# Nanobody variants against the copper-sensing repressor CsoR

The target was the copper-sensing transcriptional repressor CsoR from Alphaproteobacteria, or possibly one domain of it.

Target sequence: MKRMAHEHKDPTALVTRLRRIEGQVRGIQKMLEEDRDCMDVVTQIQAARAALAKVEAEVLRRHMESCIEGAIVAGDAEAQRKLVTELMTALTKSI

Starting nanobody, numbered sequentially along the chain: EVQLVESGGGLVQAGGSLRLFCAASGFTSSDSGDAWLRQAPGKRREWVALILSQGSKVQAKSVKDRFTISRDNAKNTVSLQMNSLKPEDTAIYFCAKWQLPDGVLYESWGQGTQVTVSS

The predicted pose of the binder on its target:
Amino acid sequence: MKRMAHEHKDPTALVTRLRRIEGQVRGIQKMLEEDRDCMDVVTQIQAARAALAKVEAEVLRRHMESCIEGAIVAGDAEAQRKLVTELMTALTKSI
Amino acid sequence: EVQLVESGGGLVQAGGSLRLFCAASGFTSSDSGDAWLRQAPGKRREWVALILSQGSKVQAKSVKDRFTISRDNAKNTVSLQMNSLKPEDTAIYFCAKWQLPDGVLYESWGQGTQVTVSS
């Protein structure tokens, strides 16, 4: 019998990713202090931006579904429908 | 690239039932949500039912207790059981899937399947 994976709400993984990004930013600071080539610096900034975007996406996914689940648990049908409408509006704007 | 194909639409008399299916191909993840939406002539597209990645379901007020969304992860399909159909339910029905990989909000749309409910 297949089961949905139990979602673990442990912030340690996101914090670990953020610590890695913090190190990337410190590395960029050092490159600037060492007067490194500007295109090398831009490349590292772009890498840090991409890493942050991944953290942002996971936080957004957890936030929207968590808010909807909370409204379900509270039995607040109007809040449920409002939050779902906001999610579906966000999903359809890219069309 | 994920592609979604809706099926199961048709013409049915008021009070009748239909079951719609959405087959997904390409990328598939158990961490995604699924929804059914509809668009009647001259109206905006509106959601009717969704199922969250963890399995919780929400229905629009207009279809509460008449429509049931279900997901079969093994077959990579989502269905919408529609009972007690009314002429107001006449629309093109679309499925949608969302997830947030790599910082990009992903969604995919099918072309839809027509449901017509005659009075």

All structures here were computer models, and the effects on binding were predicted from them rather than measured.

## Step 1: V58E

V58E made the nanobody a poorer predicted binder than the starting design, which remained the running best. In CDR2, V58 had rested against the target's I72 and V84. The variant could not be placed reliably on the target, so its contacts were unknown. A charged carboxylate probably suited these two nonpolar side chains badly, since they offered nothing to make up for the water it would have to shed.

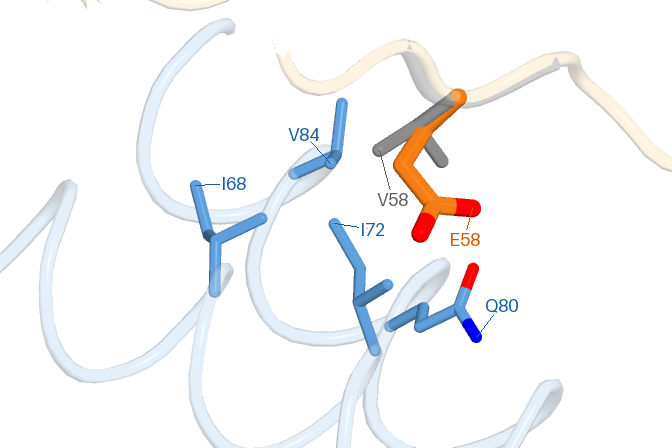
V58E laid onto the earlier design's pose, with the old side chain in gray, the new one in orange and target residues I68, I72, Q80 and V84 in blue. Dashes in these pictures mark polar contacts in a single prediction; the text follows the consensus of the predictions, so the two can differ.

## Step 2: L52Y

The calculation strongly disfavored L52Y, and the replacement was dropped. This CDR2 leucine had lain against E65 and I68 on a target helix, whereas the tyrosine variant had no dependable binding pose. The larger, more rigid ring may not have fitted the space that leucine occupied.

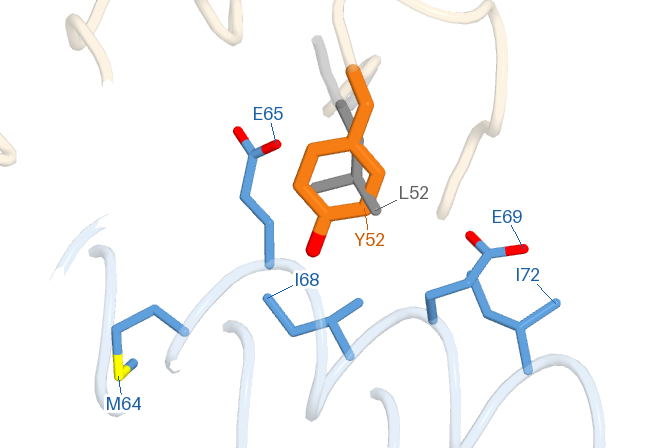
L52Y laid onto the earlier design's pose, near target residues M64, E65, I68, E69 and I72.

## Step 3: G55S

G55S gave a poorer predicted binder, so glycine stayed. G55 in CDR2 had made no consistent contact with the target, and the variant's placement was uncertain, so contacts did not explain the result. Glycine can adopt backbone angles that other residues avoid, and the loop may have relied on that freedom.

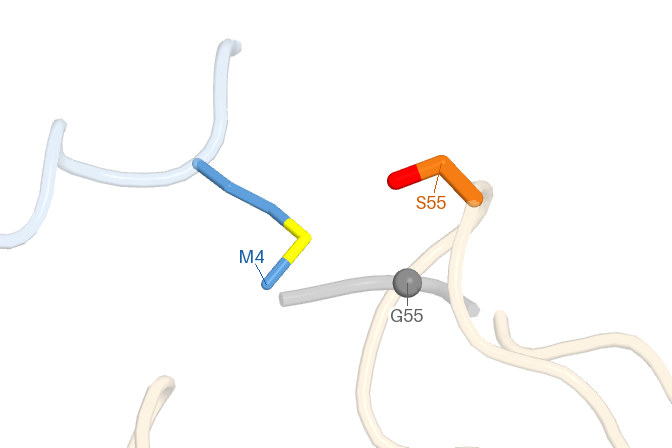
G55S superimposed on the earlier design's pose, with target residue M4.

## Step 4: S53N

S53N left predicted binding about the same and was not carried forward. The CDR2 serine had formed a hydrogen bond with target E65, while asparagine found no regular partner. Elsewhere, binder V58 gained contact with target Q80, and binder D31 formed a salt bridge with target R61 while nearing the target's like-charged E58. These shifts may have balanced the lost bond.

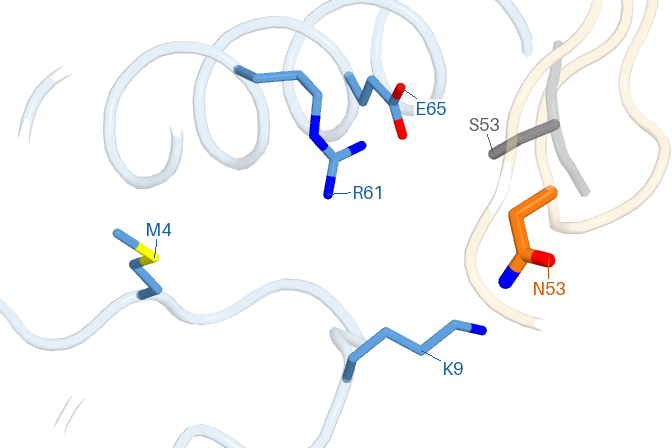
S53N with target residues M4, K9, R61 and E65.

## Step 5: S56R

S56R was disfavored by the calculation and set aside. S56 in CDR2 had been hydrogen-bonded to target E69. Although arginine can pair with glutamate, the models gave no trustworthy arrangement for this variant. A short hydroxyl side chain may have matched the distance to the target better than a long charged one.

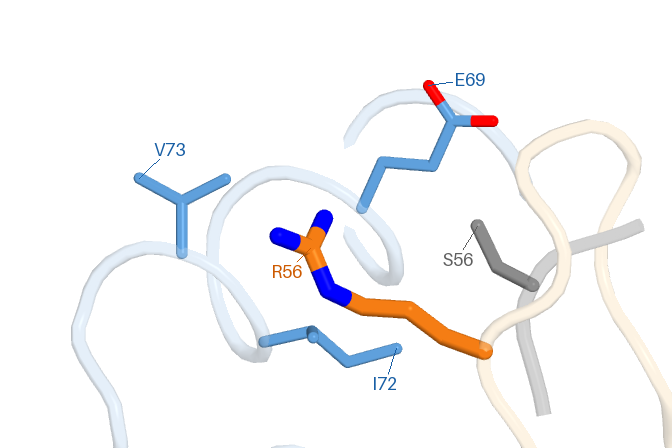
S56R with target residues E69, I72 and V73.

## Step 6: L52N

With L52N, the nanobody was a poorer predicted binder, and the running best did not change. Leucine's contacts with target E65 and I68 gave way to a complex too uncertain to interpret. Asparagine is close to leucine in size but polar, which suggested that nonpolar character mattered at this CDR2 position.

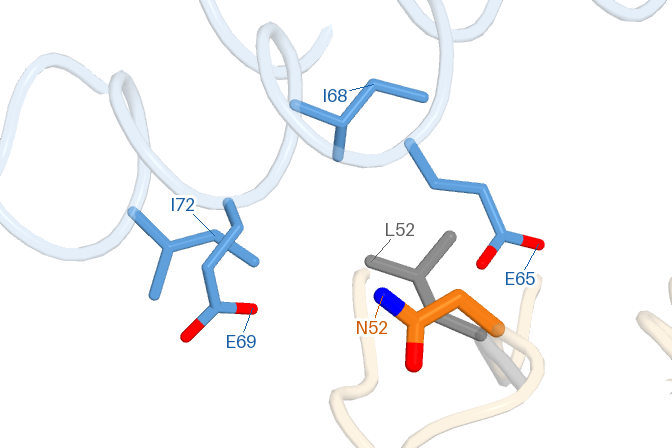
L52N laid onto the earlier design's pose, beside target residues E65, I68, E69 and I72.

## Step 7: L52S

L52S was disfavored, leaving the starting design as the running best. No reliable pose emerged, but a small polar serine was unlikely to cover target E65 and I68 as leucine had. Taken together, the tyrosine, asparagine and serine variants pointed to a preference for a medium-sized aliphatic side chain here.

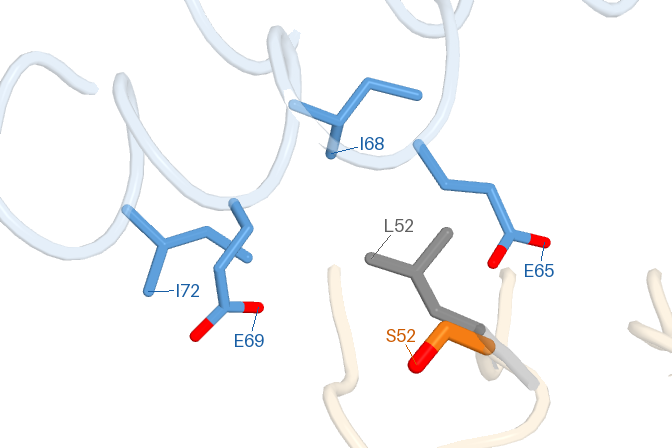
L52S superimposed on the earlier design's pose, beside target residues E65, I68, E69 and I72.

## Step 8: G33I

G33I produced a better predicted binder, which became the running best. Glycine at this CDR1 position had only grazed target E65, whereas isoleucine settled against both R61 and E65. Binder V58 also gained contact with target Q80, while binder A35 lost touch with target M88.

Arginine and glutamate carry their charges at the ends of hydrocarbon stems, against which a nonpolar side chain can lie. Isoleucine probably helped by filling space that glycine had left empty.

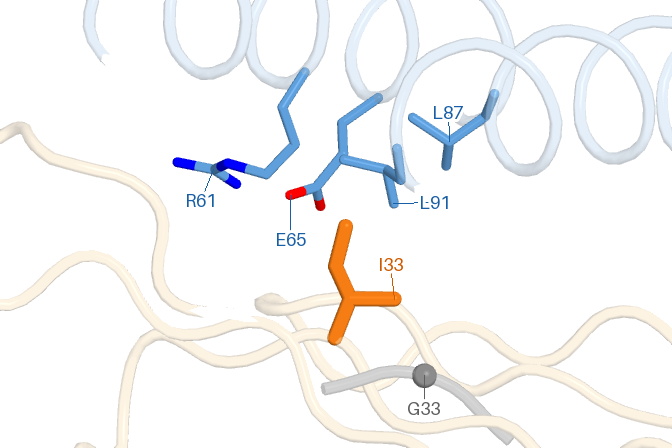
G33I with target residues R61, E65, L87 and L91.

## Step 9: D102G

The calculation was essentially indifferent to D102G, made on the G33I design, and aspartate was retained. D102 in CDR3 had brushed target A13 and R17, and glycine kept only a faint contact with R17. Binder V104 also lost its contact with that arginine. The aspartate side chain seemed to contribute little in this version of the loop.

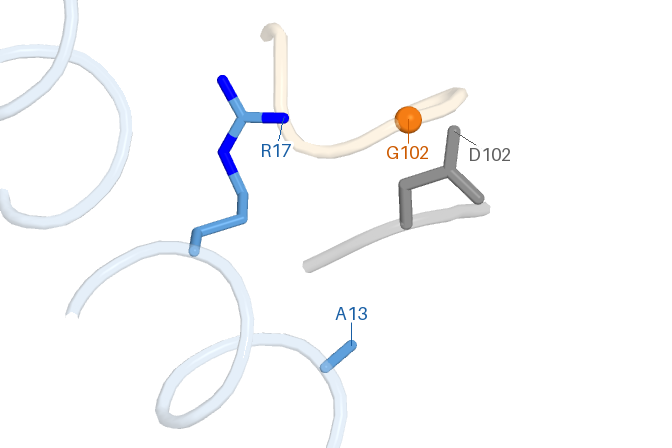
D102G with target residues A13 and R17.

## Step 10: V104G

V104G was favored by the calculation, making G33I+V104G the running best. The CDR3 valine had leaned on target R17 and K54, which glycine hardly reached. Its neighbors gained contacts, however: binder L105 met target E58 and R61, and binder Y106 met target K54. In exchange, binder L37 and L50 lost their contacts with target M88 and V84, respectively.

Removing the side chain plausibly gave CDR3 the room or flexibility to lie closer along the target helix. A residue that touches the target can still keep its neighbors from fitting better.

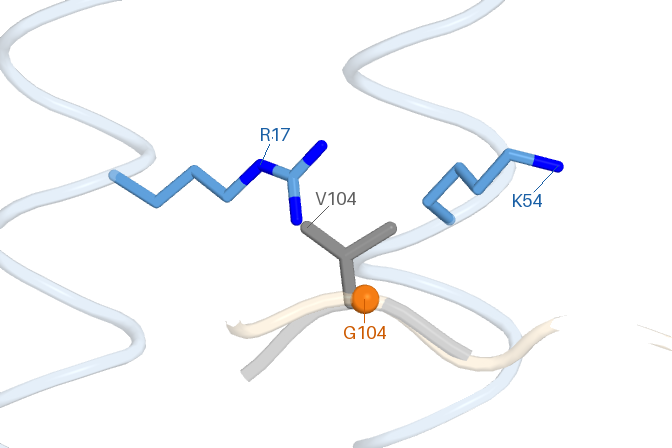
V104G with target residues R17 and K54.

## Step 11: G104R

G104R yielded a poorer predicted binder and was not kept. Where glycine had skimmed target R17 and K54, arginine pressed against K54 and brought two positive charges together. Binder D102 lost a salt bridge to target R17 that was present in the running best, and binder L105 lost target A57 and E58. The return of binder L37 to target M88, and of binder L50 to target V84, did not compensate. Added bulk probably disturbed CDR3, with repulsion a possible further cost.

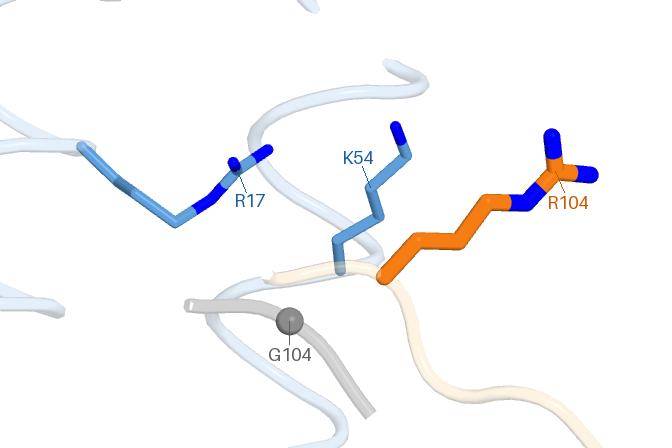
G104R with target residues R17 and K54.

## Step 12: G104I

The calculation disfavored G104I, so glycine remained. Isoleucine lay against target R17 and K54, much as valine had. Binder L37 gained contact with target M88 and binder L100 with target R61, but binder L105 and Y106 parted from target E58 and K54, respectively. Both lost contacts had appeared with V104G. Because isoleucine is uncharged, the result suggested that bulk alone was a drawback here.

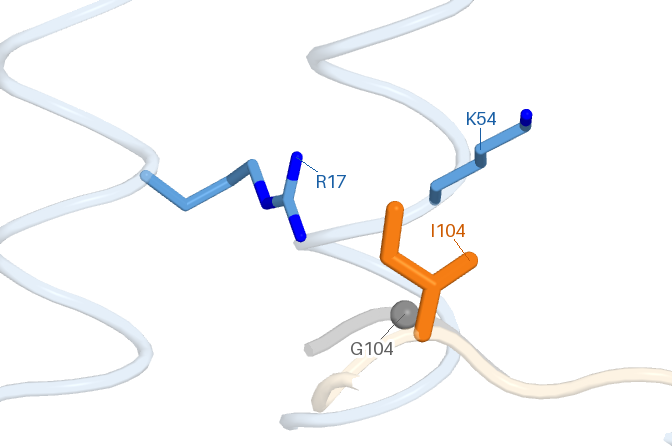
G104I with target residues R17 and K54.

## Step 13: L100V

L100V made a better predicted binder, and the running best became G33I+L100V+V104G. Leucine and valine at this CDR3 position both sat against target E58, so the contacts did not account for the gain. The shorter, beta-branched side chain may have fitted the loop more comfortably.

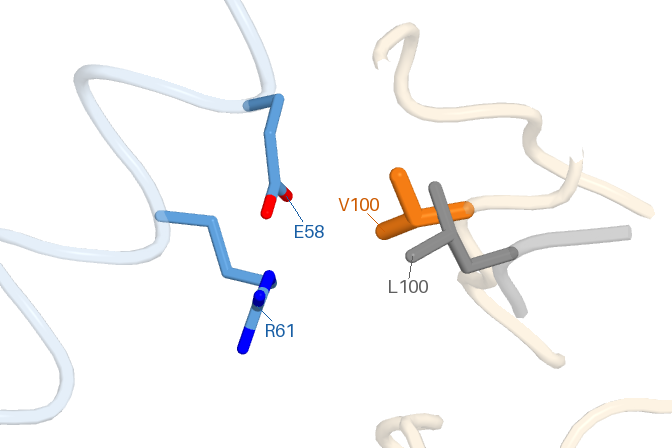
L100V with target residues E58 and R61.

## Step 14: Y106Q

The Y106Q variant was a poorer predicted binder than the running best and was discarded. The CDR3 tyrosine had rested on target K54, while glutamine made no lasting contact with the target. An aromatic ring offers lysine's long side chain a broad, flat surface, which the flexible amide apparently could not replace.

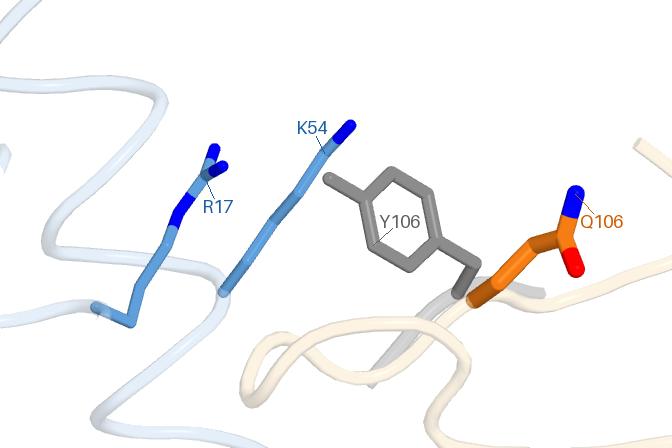
Y106Q with target residues R17 and K54.

## Step 15: G104R

G104R, now made on the design carrying L100V, was disfavored and dropped. Glycine had made only glancing contacts with target R17, K54, V55 and E58. Arginine lay against R17 and K54, this time with its charge close to R17. Glycine had thus outranked valine, isoleucine and arginine, consistent with limited room beside a positively charged part of the target.

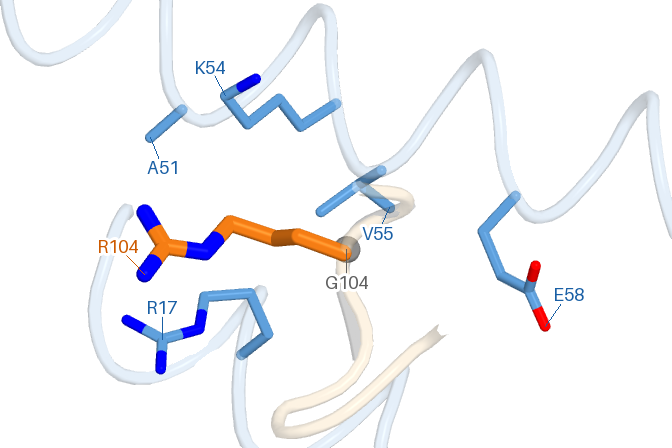
G104R with target residues R17, A51, K54, V55 and E58.

## Step 16: D31E

D31E was neither favored nor disfavored to any clear degree, and the running best stood. In CDR1, D31 had formed a salt bridge with target R61 while sitting near the target's negatively charged E58. The longer glutamate paired with target K9 instead, and binder L50 regained contact with target V84. Exchanging one salt bridge for another appeared to be a roughly even trade.

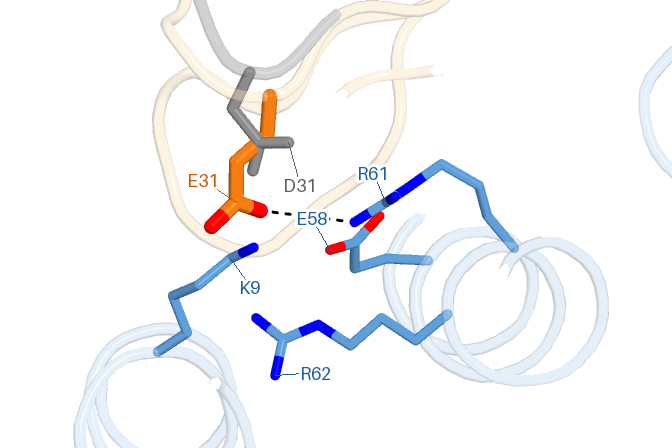
D31E with target residues K9, E58, R61 and R62.

## The final design and the target's preferences

The best design overall was G33I+L100V+V104G. It was a far better predicted binder than the starting nanobody, although its interface was modelled with only moderate confidence.

Final sequence: EVQLVESGGGLVQAGGSLRLFCAASGFTSSDSIDAWLRQAPGKRREWVALILSQGSKVQAKSVKDRFTISRDNAKNTVSLQMNSLKPEDTAIYFCAKWQVPDGGLYESWGQGTQVTVSS

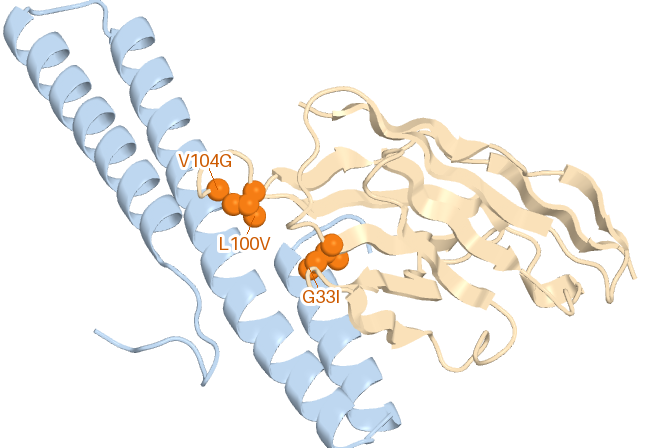
The whole final complex, with the target in pale blue, the binder in pale orange and the replacements G33I, L100V and V104G as orange spheres.

In the final model, the nanobody's framework covered the target's C-terminal region. Binder W47 lay against target R81, V84 and M88 and hydrogen-bonded to T85, while binder L37 met target M88 and I95. Binder W109 touched target T92 and S94, and W98 of CDR3 covered target M88, L91 and T92. These largely nonpolar binder residues were never varied, so their importance was inferred from the structure alone.

Along the target helix bearing R61 to I72, the predictions favored aliphatic side chains in CDR1 and CDR2: isoleucine at 33 and leucine at 52. They also favored valine at binder position 58, against target V84, along with glycine at 55 and a short hydrogen-bonding serine at 56, facing target E69. In CDR3, they preferred valine to leucine at 100, tyrosine to glutamine at 106, and glycine at 104, which seemed to let binder L105 and Y106 reach the target between K54 and R61. Binder positions 31, 53 and 102 each tolerated the one replacement tried, though D102 was tested before it formed its final salt bridges with target R17 and R20.

The calculations argued against a bulky aromatic or small polar residue at binder position 52, serine at 55, arginine at 56 and a negative charge at 58. They also disfavored losing the ring at 106 or adding bulk at 104, whether nonpolar or positively charged, beside target R17 and K54.